The target was a winged helix-turn-helix domain-containing protein from Candidatus Bathyarchaeota.

Target sequence: MSITYTLMHMSVEEYAKEKLWPILVETVHAIVMYPHHKAYTREVILNEKPDITPAELAMRLKITLGEALVIMHELTEEKRVES

Starting minibinder: MTKKEIRKKIENAAIEIERKYAEDGGDPREIKKIALKAIEKIRNSEDDEDDEEKDELIRLFIGVLDSLIIAKKQKK

Modelled complex:
């Protein structure tokens, strides 16, 4: 079973439908650096590369794919709700 | 609580979550309870553990959750 291959092909939407997603979100929020990673993504990375994938974000920040997916999902929802 | 003790508790919680998740899909409320207890132990340690080390332990736990999600997706 190739975890790396699957991670490269999973979208945020597919991941967010999983039963464990709410638990992953709460776990990510416990990370001290999470708010800083999210803010940096919002203010710097997405302005430089708006089409960055979660896998690329994880590599850029040296974080797990799970944290990157949560960050990308939350920032997408913030843009949808805000003007 | 020492660094070794916290790491062991995280490993045990991960094993229990893997087992419960494999059991007929597992009850997500029980899995969440196990996970939150482990995270609380990491975050509320009164030892002189630094935040980076605590974050490393939480990221190990995230890796287990990622693996479980991916394994289930591949069975669909």

All structures and effects described here are a model's predictions, plausible but untested by experiment.

The first candidate was Leu36Arg/Ile62Val. Leu36, on the binder's second helix, lay against target Glu26, while Ile62, on the third, sat among target Leu24, Thr27, Val28, Ile31 and Thr64. The pair was predicted to strengthen binding and became the incumbent. Arg36 formed a salt bridge with Glu26, plausibly suiting that carboxylate better than leucine had. The smaller Val62 gave up target Leu24 and Ile31 but reached Gly66. Either mutation could have supplied the gain.

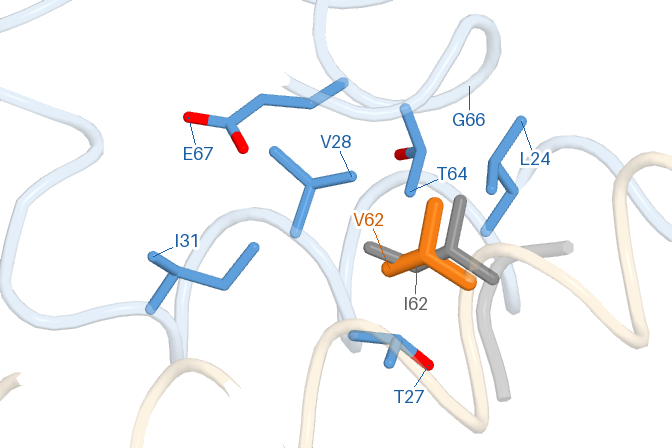
Ile62Val near target Leu24, Thr27, Val28 and Thr64, with the old side chain gray, the new one orange and target residues blue. In every panel, a dashed line is a polar contact in that particular model; the text counts only contacts that most of the models share.

Lys32Thr/Lys73Ile replaced two lysines, the first resting on target Ile23, the second touching target Met10 and forming a salt bridge with Glu18. The calculation favored the change, and both mutations were kept. Thr32 only grazed Ile23, whereas Ile73 lay against target Glu14, Tyr15 and Glu18. Covering the tyrosine ring and the glutamates' methylene groups may have repaid the lost ion pair.

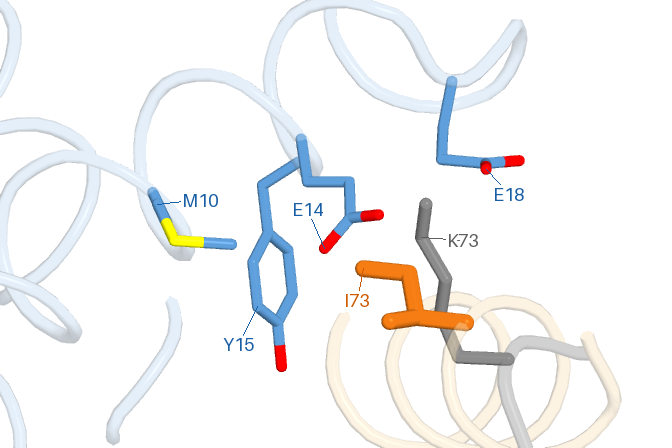
Lys73Ile beside target Met10, Glu14, Tyr15 and Glu18.

Next came Gly25Tyr/Thr32Met/Asp55Val. Gly25, in a loop, brushed target Lys19, as Thr32 did target Ile23. Asp55, on the third helix, touched target Ile31 and Val32 and hydrogen-bonded to the backbone of Val32 and Met33. This candidate was strongly disfavored and was dropped. No reliable bound arrangement emerged. Valine cannot make aspartate's hydrogen bonds, a likely cost, although replacing a loop glycine could also have strained the binder.

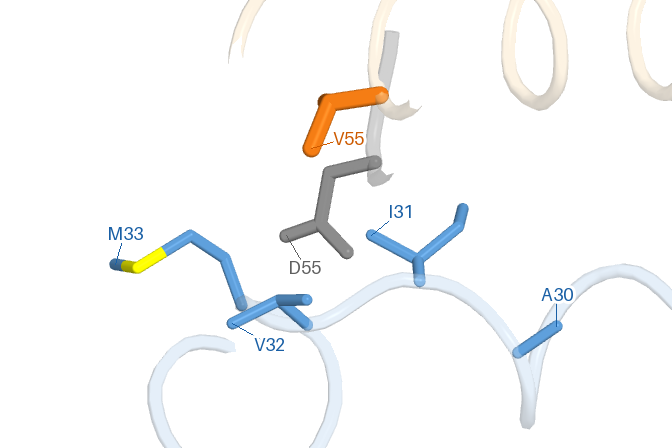
Asp55Val beside target Ala30, Ile31, Val32 and Met33.

Pro28Ala/Arg59Ser/Lys72Ser changed three lightly engaged residues. In the incumbent, Pro28 had no lasting target contact, Arg59 leaned on target Ile31, and Lys72 just reached target Glu18. Predicted binding strengthened, so all three were carried forward. Ala28 met target Lys19, Ser59 skimmed the surface, and Ser72 hydrogen-bonded to Glu18. A short hydroxyl side chain may hold that carboxylate at less entropic cost than a flexible lysine, though its contribution was not isolated.

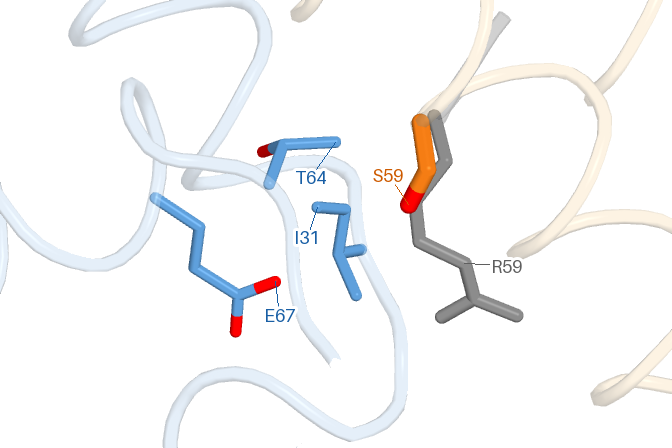
Arg59Ser near target Ile31, Thr64 and Glu67.

In Ala28Lys/Arg36Leu/Leu68Val, the outgoing residues touched target Lys19, Glu26 and Leu20, respectively. The combination was predicted to weaken binding, and the incumbent stood. Lys28 lay against target Pro22 instead, Leu36 touched Glu26 without a salt bridge, and Val68 still reached Leu20. A positive charge near Lys19, the lost ion pair and thinner coverage of Leu20 were all possible costs.

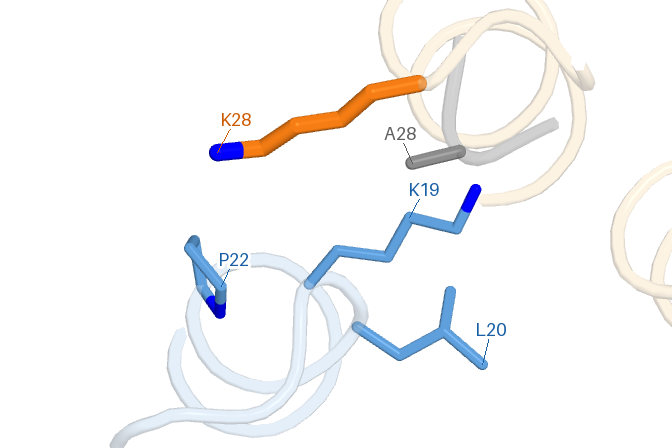
Ala28Lys near target Lys19, Leu20 and Pro22.

Ser59Asn/Ile69Tyr/Ser72Thr altered the third helix. Ser59 lightly touched target Ile31, Thr64 and Glu67, Ile69 nestled among target Tyr15, Glu18, Leu20 and Leu24, and Ser72 hydrogen-bonded to Glu18. The calculation heavily disfavored this set, which was discarded. The binder could not be placed with confidence. The likeliest explanation was that a tyrosine ring did not fit the space occupied by Ile69, the other two substitutions being milder.

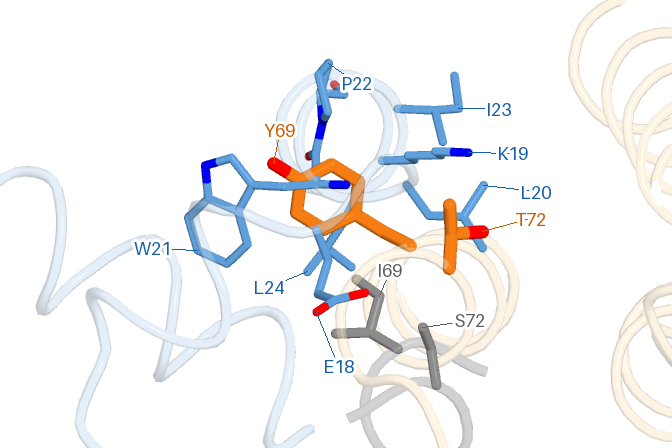
Ile69Tyr/Ser72Thr laid onto the incumbent's pose, near target Glu18, Leu20, Ile23 and Leu24.

Thr32Ile/Asp51Val/Val62Gln followed. Thr32 rested on target Ile23, Asp51 on target Val32, and Val62 among target Thr27, Val28, Thr64 and Gly66. Binding was predicted to be much weaker, and nothing was kept. Ile32 and Val51 retained the same partners, while Gln62 added target Leu24 and a hydrogen bond to Thr64, so the contacts alone did not explain the loss. Burying a polar amide may have cost more than that bond returned.

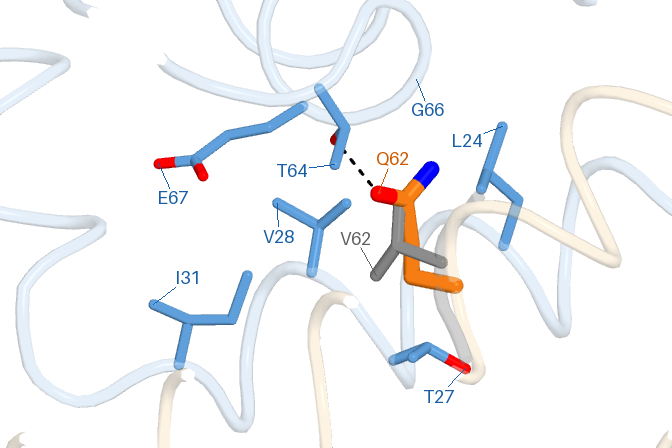
Val62Gln among target Leu24, Thr27, Val28, Thr64 and Gly66.

With Ala35Val/Ile70Glu/Ala71Glu, the starting contacts were Ala35 on target Ile23 and Ile70 on target Leu7 and Tyr15; Ala71 had no regular partner. The calculation favored this candidate, making it the incumbent. Val35 spanned target Ile23 and Thr27, Glu70 hydrogen-bonded to Tyr15, and Glu71 stayed off the interface. Binder Val62 also reached target Leu24. Fuller nonpolar packing and a polar partner for the tyrosine could each have helped.

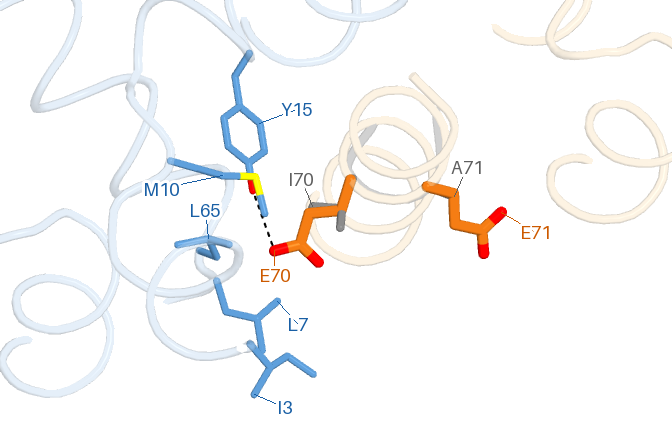
Ile70Glu/Ala71Glu with target Leu7, Met10, Tyr15 and Leu65.

Thr32Arg/Asp66Val replaced the threonine on target Ile23 and an aspartate that touched target Leu65 and hydrogen-bonded to the backbone of target Gly66. Predicted binding was essentially unchanged, so the incumbent remained. Arg32 kept Ile23 and added a salt bridge to target Glu26, while Val66 traded the backbone bond for contact with target Leu24. Gains and losses may have cancelled, or neither change mattered much.

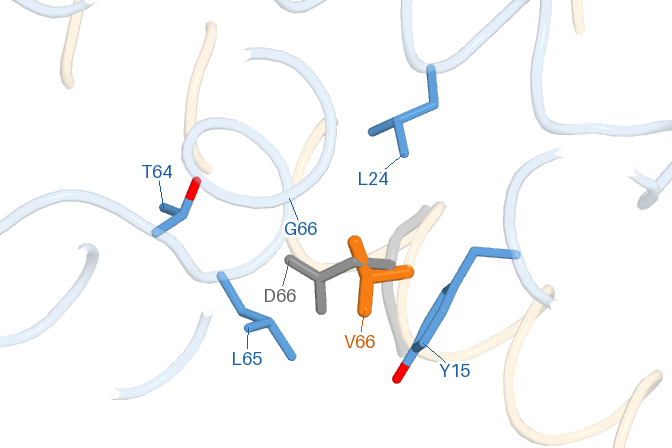
Asp66Val near target Tyr15, Leu24, Leu65 and Gly66.

Val62Ile/Gln74Ala restored the original residue at the site lined by target Leu24, Thr27, Val28, Thr64 and Gly66, and trimmed a glutamine with no persistent contact. The calculation had no real preference, and neither mutation was adopted. Ile62 added target Ile31, and Ala74 remained unengaged. The site apparently accepted either branched hydrophobe, which suggested that the first candidate's gain owed more to Arg36.

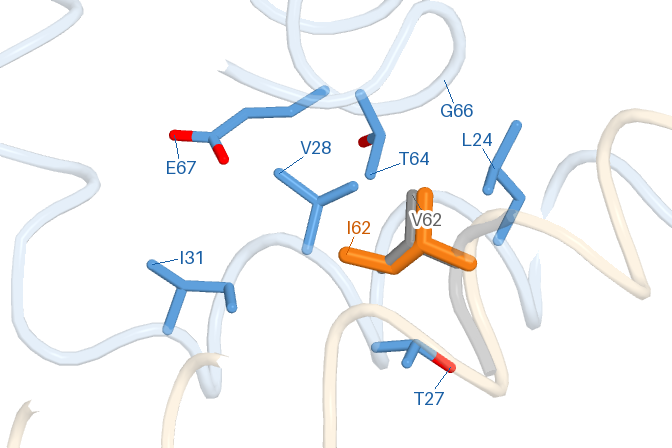
Val62Ile among target Leu24, Thr27, Val28, Ile31 and Thr64.

In Ile39Ser/Leu68Ile/Ile73His, three nonpolar contacts changed: Ile39 on target Thr27, Leu68 on target Leu20, and Ile73 on target Glu14, Tyr15 and Glu18. The set was predicted to weaken binding greatly and was left behind. The model found no dependable placement. Making two separate packing residues polar probably removed useful hydrophobic surface, although the altered branching at position 68 could have contributed.

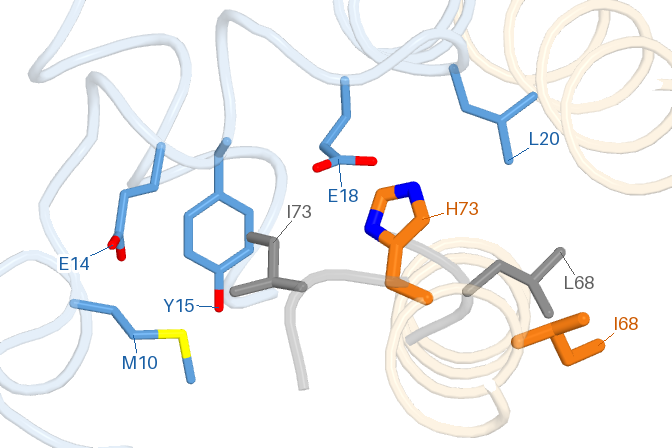
Leu68Ile/Ile73His laid onto the incumbent's pose, near target Met10, Glu14, Tyr15, Glu18 and Leu20.

Ala28Gly/Ile69Met/Ser72Pro involved the alanine on target Lys19, the isoleucine among target Tyr15, Glu18, Leu20 and Leu24, and the serine bonded to Glu18. It was sharply disfavored by the calculation, and the incumbent held. The binder adopted a different pose in which none of the new residues kept hold of the target. Proline lacks both serine's hydroxyl and the backbone NH that a helix uses, making it the chief suspect, though not a proven one.

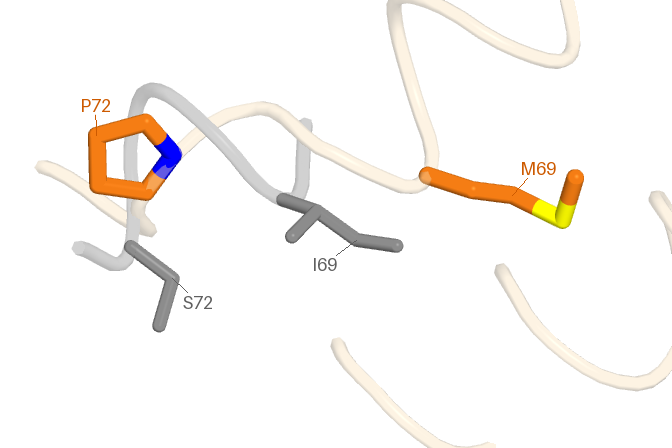
Ile69Met/Ser72Pro with the incumbent laid onto the new pose and no target residue near enough to draw.

Glu49Met/Phe61Leu/Ser67Ala lay mostly outside the interface. Glu49, in a loop, and Ser67, on the third helix, had no stable target partners, and Phe61 only grazed target Thr27. The mutations were predicted to strengthen binding and were retained. Leu61 still just brushed Thr27 and the other two stayed clear, so the contacts offered no explanation. Alanine's helix preference or better packing within the binder might have been responsible.

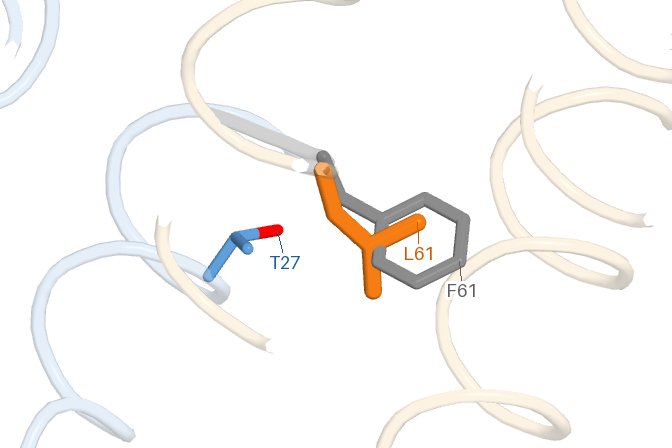
Phe61Leu beside target Thr27.

Val62His/Leu65Tyr/Glu70Val changed the valine enclosed by target Leu24, Thr27, Val28, Thr64 and Gly66, the leucine covering target Ile23 and Leu24, and a glutamate by then only skimming target Tyr15 and Leu65. Computed binding weakened substantially, and the candidate was rejected. His62 hydrogen-bonded to Thr64 but lost Leu24 and Gly66, while Tyr65 and Val70 kept their predecessors' partners. As with glutamine, a hydrogen bond seemed poor compensation for putting a polar group at position 62.

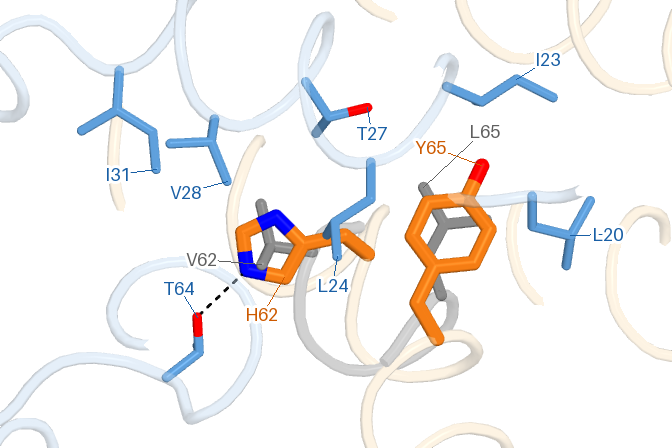
Val62His/Leu65Tyr near target Ile23, Leu24, Thr27, Val28 and Thr64.

Val62Phe/Leu65His/Ile73Val revisited those two central residues, which shared target Leu24, and shortened the isoleucine lying on target Met10, Glu14, Tyr15 and Glu18. The calculation preferred the incumbent by a wide margin. It gave no trustworthy complex for the variant. Phenylalanine is nonpolar but may have been too bulky, and histidine was probably a poor match for target Ile23 and Leu24.

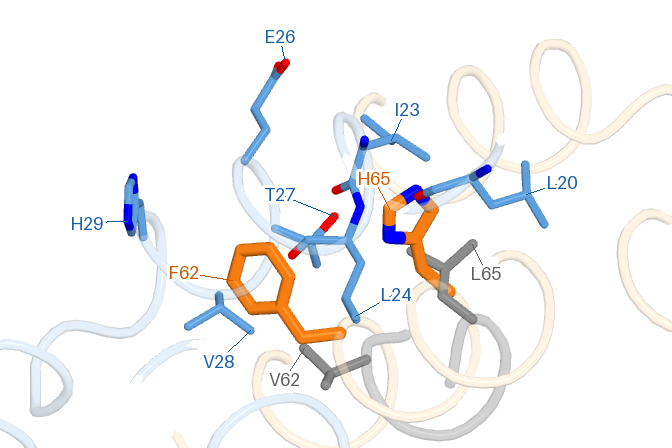
Val62Phe/Leu65His laid onto the incumbent's pose, near target Ile23, Leu24, Thr27 and Val28.

Ala28Gly/Arg36Tyr replaced the alanine touching target Lys19 and the arginine paired with target Glu26. Predicted binding stayed about level, and the incumbent was kept. Gly28 brushed target Leu20, Tyr36 settled on target Ile23, and binder Leu65 gained target Thr27. New packing may have offset the salt bridge, which was evidently not indispensable. The tolerance of Gly28 also pointed to Met69 or Pro72 as the cause of the earlier change of pose.

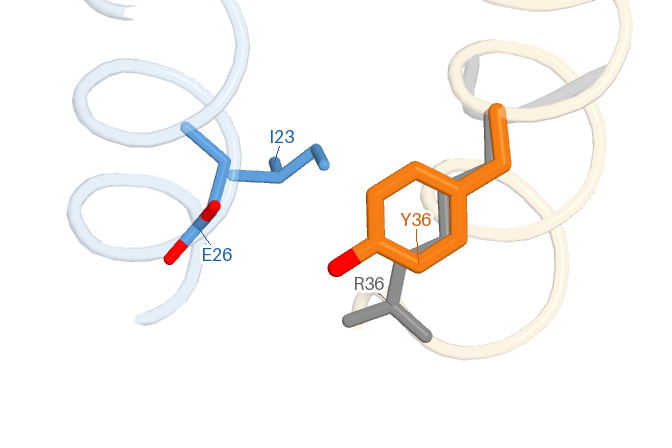
Arg36Tyr beside target Ile23 and Glu26.

The best design was therefore the one completed by Glu49Met/Phe61Leu/Ser67Ala, on top of Leu36Arg/Ile62Val, Lys32Thr/Lys73Ile, Pro28Ala/Arg59Ser/Lys72Ser and Ala35Val/Ile70Glu/Ala71Glu. The calculation favored it strongly over the starting minibinder and modelled its interface with confidence.

Final sequence: MTKKEIRKKIENAAIEIERKYAEDGGDAREITKIVRKAIEKIRNSEDDMDDEEKDELISLLVGVLDALIEESIQKK

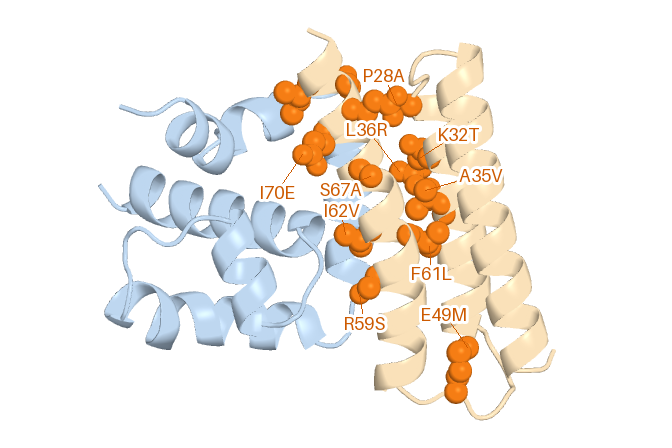
The whole final complex, with the target pale blue, the binder pale orange and side chains that differ from the start as orange spheres.

Against this target, the predictions favored two helices presenting a largely aliphatic face to the strip formed by target Tyr15, Leu20, Ile23, Leu24, Thr27, Val28 and Ile31. The binder supplied Val35 and Ile39 from its second helix and Ile58, Val62, Leu65, Leu68, Ile69 and Ile73 from its third. Position 62 suited valine or isoleucine about equally.

Around that face, the favored design made polar contacts: Asp55 to the backbone of target Val32 and Met33, Ser72 and Lys76 to target Glu18, Arg36 to target Glu26, and Asp66 to the backbone of target Gly66. The last two could be exchanged for other contacts with little predicted change.

The predictions argued against polar or aromatic residues at binder positions 62 and 65, tyrosine at 69, proline at 72, polar replacements for Ile39 and Ile73, and loss of the Asp55 carboxylate. Each of those changes came with other mutations, so the individual warnings remain inferences, best supported at position 62.